Designing a nanobody against an Asgard winged helix-turn-helix regulator

A glutamate projects from a helix, with other glutamates beside it and a partly hydrophobic strand running close by. It marks our site on the target, a winged helix-turn-helix transcriptional regulator from the Asgard group. All structures and outcomes here are computed predictions, and none has been checked at the bench.

Target sequence: MIDPLNRKIVNILLEDSRTPYVTIAEKINRSESTVRQRISKLLEKGIIEKYTIQIDPAALGYNSVAYIGLNVESPKLLKVLRDLKKVEGIVTISTTTGDYMILCEIWAEDGVHLTKISEKIEEIDGVLEIRPSMILDKYYL

Starting nanobody: QLQLVESGGGLVQAGGSMRLSCAASRNVVGDSVGWHRQAPGKQRELVAKISKEKPRYADSVKGRFTISRDNTKNTVYLQMNSLKVEDTAVYYCAALDFAAFQQYWGQGTQVTVSS

Predicted structure:
């Protein structure tokens, strides 16, 4: 568990990762050099994994986005995960509990492309079944 | 819309054979089509599927069950041999329509294997 000062810094960055270090320093009543040193350490330790952006997939030409849940043969889980990483169009892969063992988020150009990706996933050795769900809207909190 | 209608279920003695049929309301050549089953008090499980003419089977039925497709009749078959009491379940036909990105289910047919 990270210390209380690092927690304050991370919470500010979770709301807006472009918050200037001087602004963070003012909010937590510390020096800018303290904030810089702590963020550098959080990156070094892999607590801050990376900086990225949230974007509308349609702006990049991805007009069909979906979740695909998978059930797989238990002994082949790691092999299926390795093979899924090779499938173009998969943007996230998670292992889950519940009705399926793996959940993928897919960004496809259109319905034909989404179909091709789905067929490729179902054909992976060890995949028993897939459960597709179109993403209609996504709300970020 | 894709409709699936199962037939061929009923009562059979252990060691016996039975063939289930699933009639589809349209051509299903491009789909993944198969059979699932649900025994009382258990979760539904895959039995067999066929996609691009490649069959796959649950371990519990390998060597005893055979899935096949007759594309001229829009029908998928499950040949069940060497039936066991534990094969007793409601058997559902299911199809994954890749183009519609949707899974369709039949209403099920009861298979009962008596000792």
């Amino acid at each position: 568990m990270i210390d209380p000062l690092n927690r304050k810094i991370v919470n500010i960055l979770l709301e807006d990762s472009r918050t200037p270090y001087v602004t963070i320093a003012e909010k937590i009543n510390r020096s800018e050099s303290t904030v810089r040193q702590r963020i550098s350490k959080l990156l070094e330790k892999g607590i801050i994994e990376k900086y990225t952006i949230q974007i509308d997939p349609a702006a990049l030409g991805y007009n069909s986005v979906a979740y695909i849940g998978l059930n797989v043969e238990s002994p082949k889980l790691l092999k299926v995960l390795r093979d899924l990483k090779k499938v173009e169009g998969i943007v996230t892969i998670s292992t889950t509990t519940g009705d399926y063992m793996i959940l993928c988020e897919i960004w496809a150009e259109d319905g034909v492309h989404l179909t091709k990706i789905s067929e490729k996933i179902e054909e992976i050795d060890g995949v028993l079944e897939i459960r597709p769900s179109m993403i209609l809207d996504k709300y970020y909190l | 819309q894709l409709q699936l209608v199962e037939s061929g279920g009923g009562l059979v003695q252990a060691g016996g054979s039975m063939r289930l049929s699933c009639a589809a309301s349209r051509n299903v050549v491009g789909d993944s089509v198969g059979w699932h089953r649900q025994a009382p008090g258990k979760q539904r499980e895959l039995v067999a599927k066929i996609s691009k003419e490649k069959p796959r089977y649950a371990d519990s039925v390998k060597g005893r069950f055979t899935i096949s497709r007759d594309n001229t009749k829009n029908t998928v078959y499950l040949q069940m041999n060497s039936l066991k009491v534990e094969d007793t379940a409601v058997y559902y036909c299911a199809a994954l329509d890749f183009a519609a990105f949707q899974q369709y289910w039949g209403q099920g047919t009861q298979v009962t294997v008596s000792s």

Numbering runs sequentially along each chain and follows no antibody scheme. Every substitution is in the nanobody, and each mutant is compared with the parent sequence, the best design up to that point.

What happens with F101I, which trades an aromatic ring in CDR3 for a branched aliphatic side chain?

Prediction: Binding is expected to be weaker. Neither the start nor the mutant can be placed reliably on the target, so contacts cannot tell us why.

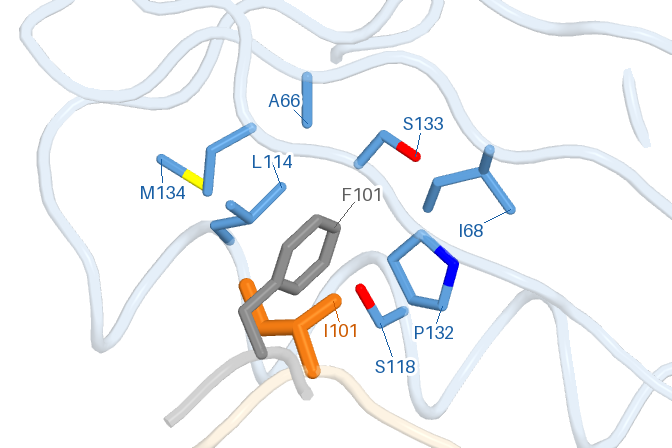
F101I with target residues including I68, L114 and P132; the old side chain is gray, the new one orange and the target's residues blue. Each close-up shows one of several predicted models, with close polar atoms joined by dashes; a bond that most other predictions lack is treated as absent in the text.

Next door in CDR3, what does the negative charge of Q102E do?

Prediction: The effect is negative. The side chain keeps nearly the same shape, but with no dependable model of either complex, the cause stays open.

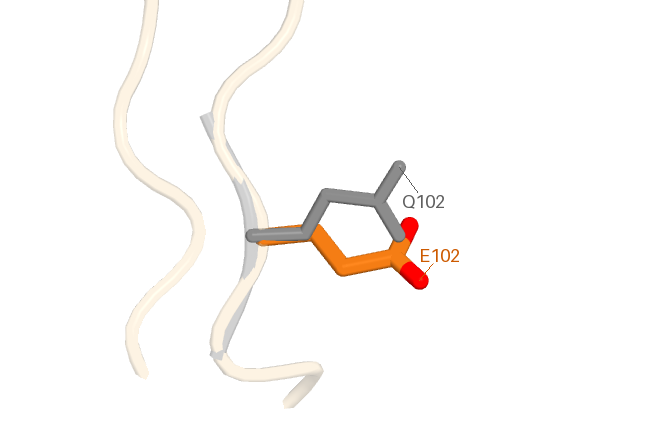
Q102E, with no target residue near enough to draw.

How does the design respond to V28I, which adds one carbon in CDR1?

Prediction: Modelled binding is stronger, and V28I enters the parent sequence. The nanobody now takes a defined position on the target, yet I28 makes no lasting contact with it. The benefit may be indirect, perhaps through the shape of the loop.

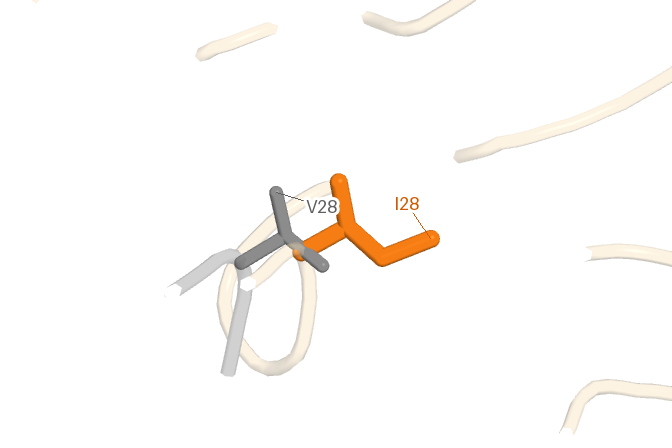
V28I, with no target residue within drawing range.

What about L96F, a larger hydrophobic side chain in CDR3?

Prediction: The effect is strongly negative. L96 rests against the target's strand at I130 and P132, whereas the mutant has no clear placement. A rigid ring may be too bulky for the space that leucine fills.

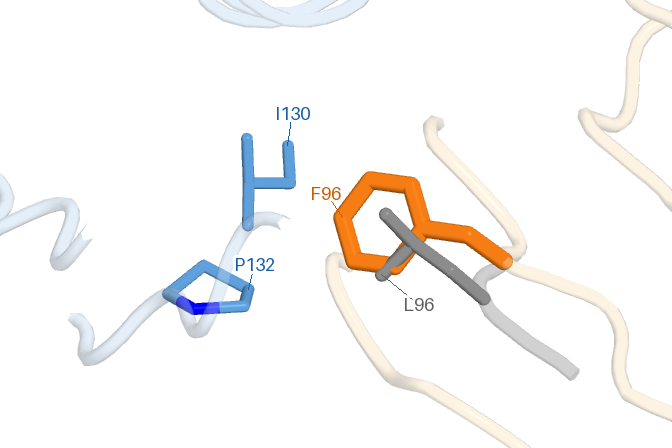
L96F beside target residues I130 and P132.

What follows if K49E reverses a charge in CDR2?

Prediction: Computed binding is far weaker. K49 forms a salt bridge with the target's E122, the glutamate we began with. It also hydrogen bonds to the backbone of target L128 and lies against L128 and E129. The mutant has no settled binding mode, plausibly because glutamate would repel E122 and cannot donate that hydrogen bond.

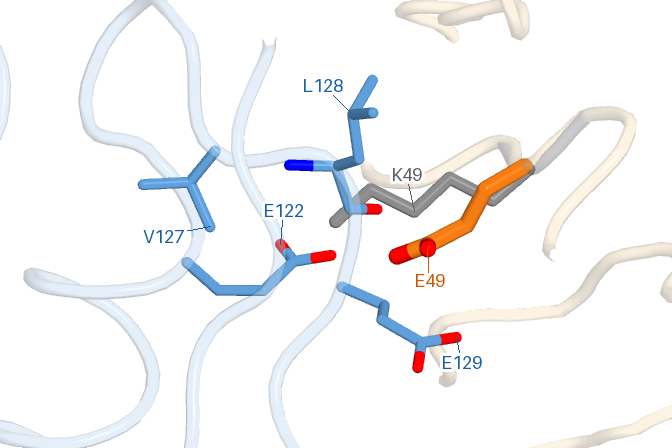
K49E laid onto the parent's pose, with target residues E122, V127, L128 and E129.

Q103N keeps an amide in CDR3 but shortens its reach. Which way does it go?

Prediction: The effect is positive, so Q103N is carried forward. Q103 only grazes the target's I130, while N103 hydrogen bonds to its backbone. The shorter, less flexible side chain seems to hold the amide where the strand can accept it.

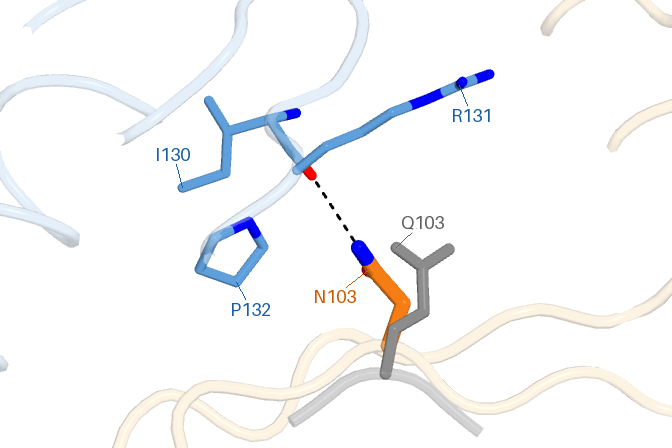
Q103N with target residues I130, R131 and P132.

How does K49Y fare, with an aromatic ring and a hydroxyl in place of the lysine?

Prediction: Much weaker binding is expected. K49 pairs with target E122 and bonds to the backbone of target L128, but with tyrosine no reliable complex emerges. A hydroxyl can donate a hydrogen bond, so the missing charge or the added bulk is the likelier problem.

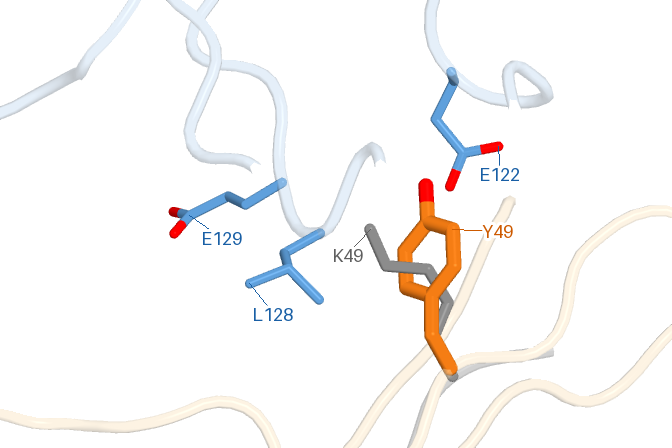
K49Y overlaid on the parent's pose, with target residues E122, L128 and E129.

The site carries several glutamates, so what does N103R do by adding a positive charge to CDR3?

Prediction: It has a large negative effect. N103 bonds to the backbone of target I130, and the mutant cannot be positioned with confidence. Arginine is probably too long here, consistent with asparagine outranking glutamine.

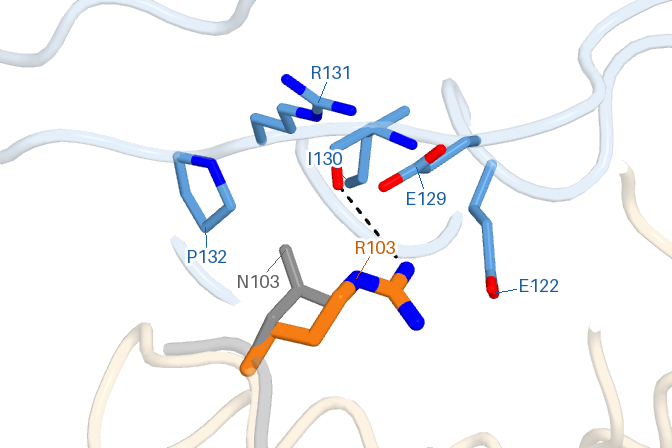
N103R with target residues including E122, I130 and R131.

Consider F98K, also in CDR3. What comes of exchanging a ring for a flexible, charged chain?

Prediction: Modelled binding weakens sharply. F98 lies along the target's helix at S118, E119 and E122, and its backbone hydrogen bonds to target T115. The lysine mutant lacks a defined placement. Glutamates have hydrocarbon stems as well as charged tips, and a ring covering those stems may matter more here than an opposite charge.

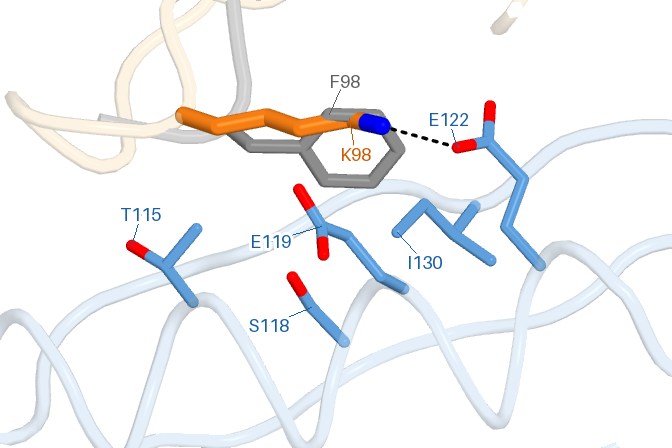
F98K with target residues including T115, S118, E119 and E122.

What happens when R56L removes a positive charge from CDR2?

Prediction: The computed effect on binding is positive, and R56L joins the parent sequence. R56 forms a salt bridge with target E122 and hydrogen bonds to the target backbone at E122 and V127. L56 simply leans on target L128. Losing polar contacts does not by itself explain a gain. Perhaps arginine is costly to strip of water, or competes with the nanobody's K49 for the same glutamate.

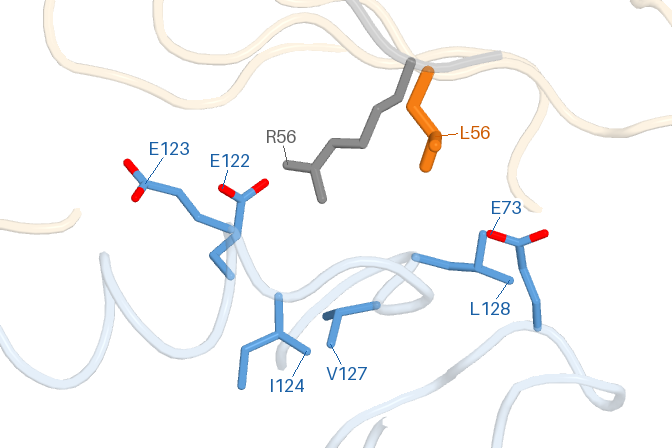
R56L with target residues including E122, V127 and L128.

Returning to CDR3, how does the larger ring system of F101W compare?

Prediction: Expected binding is far weaker. In this parent, F101 nestles among target residues A66, I68, L114, P132, S133 and M134, a largely hydrophobic patch where strands meet the helix. Tryptophan leaves the complex uncertain, suggesting that it overfills the space.

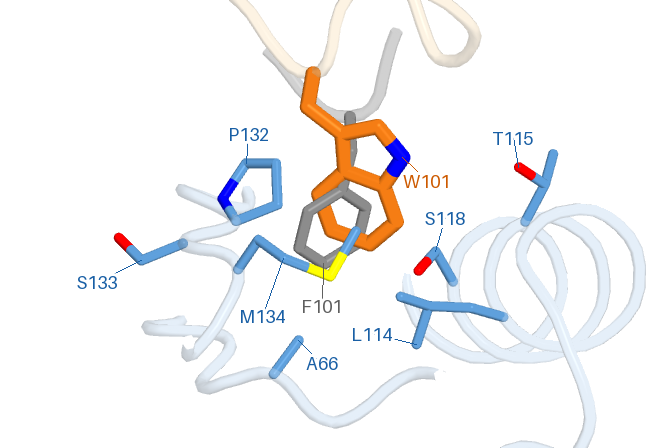
F101W with target residues including A66, L114, P132 and M134.

And S51F, which replaces a small polar side chain in CDR2 with a ring?

Prediction: Stronger binding is expected, and S51F is kept. S51 hydrogen bonds to target E122, whereas F51 spreads across target E119, E122 and E123. The nanobody's S32 also comes to rest against E122. Broader coverage of the helix appears to outweigh the lost hydrogen bond.

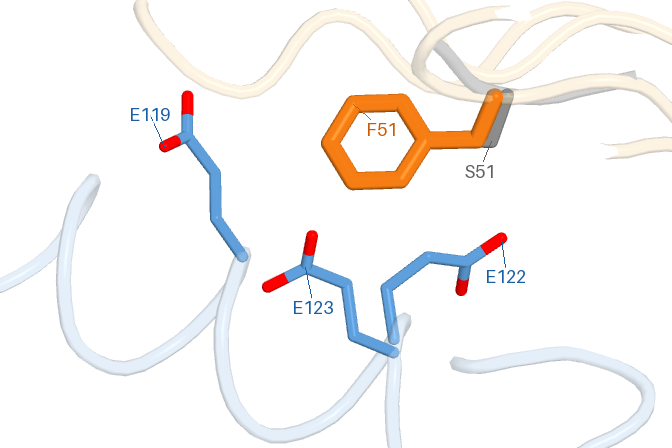
S51F with target residues E119, E122 and E123.

What does L96R do, putting a long, charged side chain into CDR3?

Prediction: The effect is heavily negative. L96 touches target I130 and P132. R96 keeps I130, leaves P132, and reaches target E129 and E122, forming a salt bridge with the latter. Meanwhile, the nanobody's K49 loses its hydrogen bond to the backbone of target L128. The new salt bridge apparently cannot repay the disruption around it.

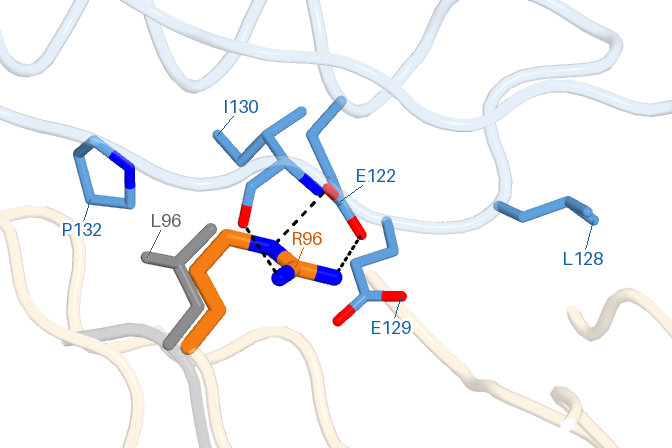
L96R with target residues E122, L128, E129, I130 and P132.

Where does F101L land, still hydrophobic but smaller?

Prediction: Computed binding is weaker. L101 retains target L114 and P132 but gives up phenylalanine's contacts with A66, I68, S133 and M134. Taken with the isoleucine and tryptophan mutants, this suggests that the patch selects for size and shape as well as hydrophobicity.

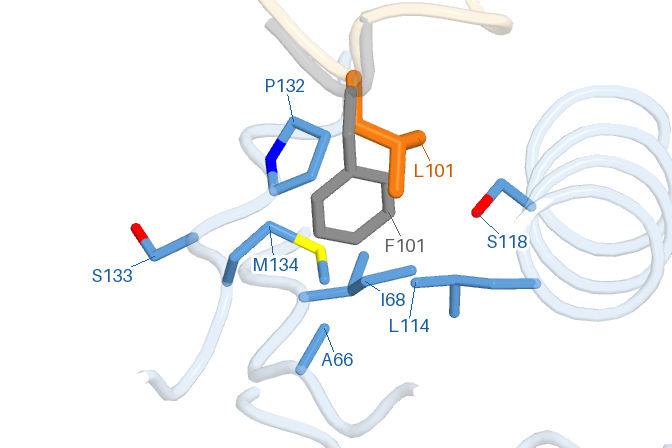
F101L with target residues including A66, I68, L114 and P132.

What about leucine in CDR2, through K49L?

Prediction: A large negative effect results. K49 now bonds to the target backbone at both V127 and L128 while pairing with E122. Leucine can make none of these polar interactions, which probably explains why the mutant finds no dependable fit.

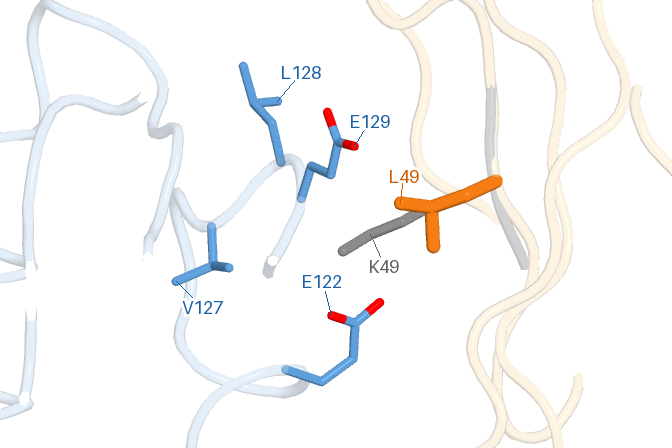
K49L laid onto the parent's pose, with target residues E122, V127, L128 and E129.

How does L56V, trimming a carbon from CDR2, change things?

Prediction: Modelled binding is essentially unchanged, and the parent sequence keeps leucine. L56 by now only brushes target V127 and L128, and V56 makes no consistent contact. The earlier gain here may therefore owe more to removing arginine than to leucine's packing.

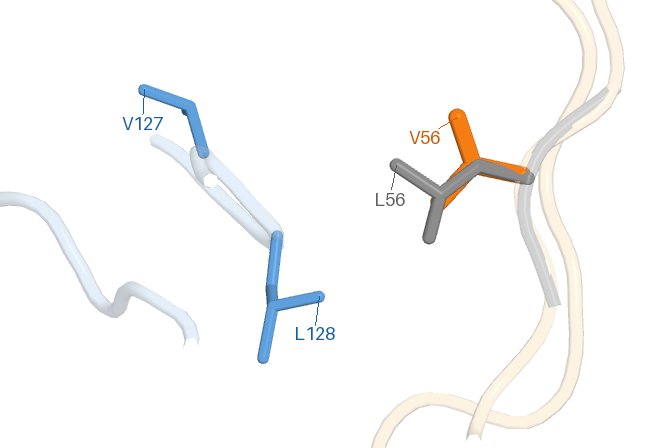
L56V with target residues V127 and L128.

What does K49N do, with a short, neutral amide in place of the lysine?

Prediction: Binding is computed to be much weaker. K49 links target E122 to the backbone of target V127 and L128, while the mutant has no clear position. Acidic, aromatic, aliphatic and amide replacements all fare poorly, which points to lysine's combination of reach and positive charge.

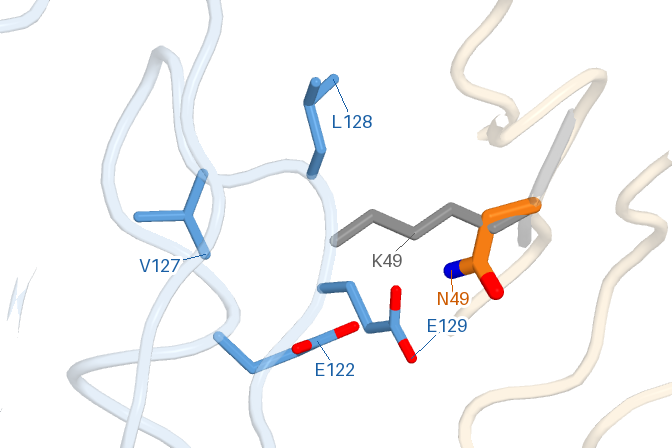
K49N overlaid on the parent's pose, with target residues E122, V127, L128 and E129.

The highest-ranked variant of the series is V28I+S51F+R56L+Q103N, with far stronger predicted binding than the start and a confidently modelled interface.

Final sequence: QLQLVESGGGLVQAGGSMRLSCAASRNIVGDSVGWHRQAPGKQRELVAKIFKEKPLYADSVKGRFTISRDNTKNTVYLQMNSLKVEDTAVYYCAALDFAAFQNYWGQGTQVTVSS

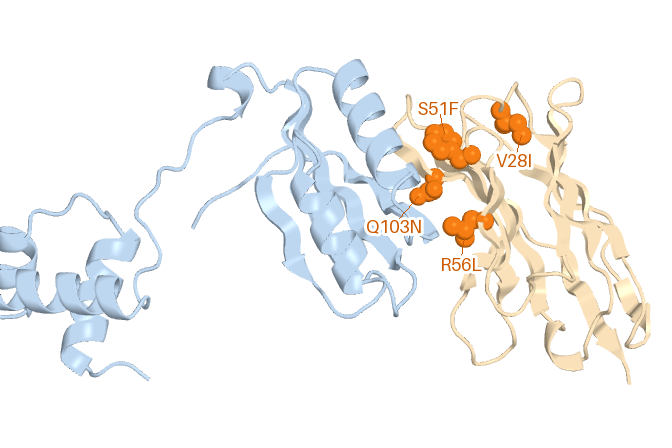
The whole final complex, with the target pale blue, the nanobody pale orange and the side chains that differ from the start as orange spheres.

So what does this target want from a binder? The predictions favor a lysine at nanobody position 49, pairing with target E122 and bonding to the nearby backbone. They favor phenylalanines at 51 and 98, lying over the target's glutamate-rich helix. Along the target's strand, they favor leucine at 96 against I130 and P132, and a short amide at 103 for the backbone of I130. At 101, phenylalanine suits the target's hydrophobic patch around I68, L114 and M134 best among the residues tried. Isoleucine is preferred to valine at 28 without steady contact, and either leucine or valine serves at 56. The nanobody's K52 also pairs with target E123, though no mutant tests its worth.

The predictions disfavor replacing K49, enlarging the side chains at 96 or 101, shrinking the one at 101, and placing glutamate at 102. They also disfavor adding positive charge merely because the site is acidic: arginine at 56, 96 or 103 and lysine at 98 all rank below uncharged alternatives.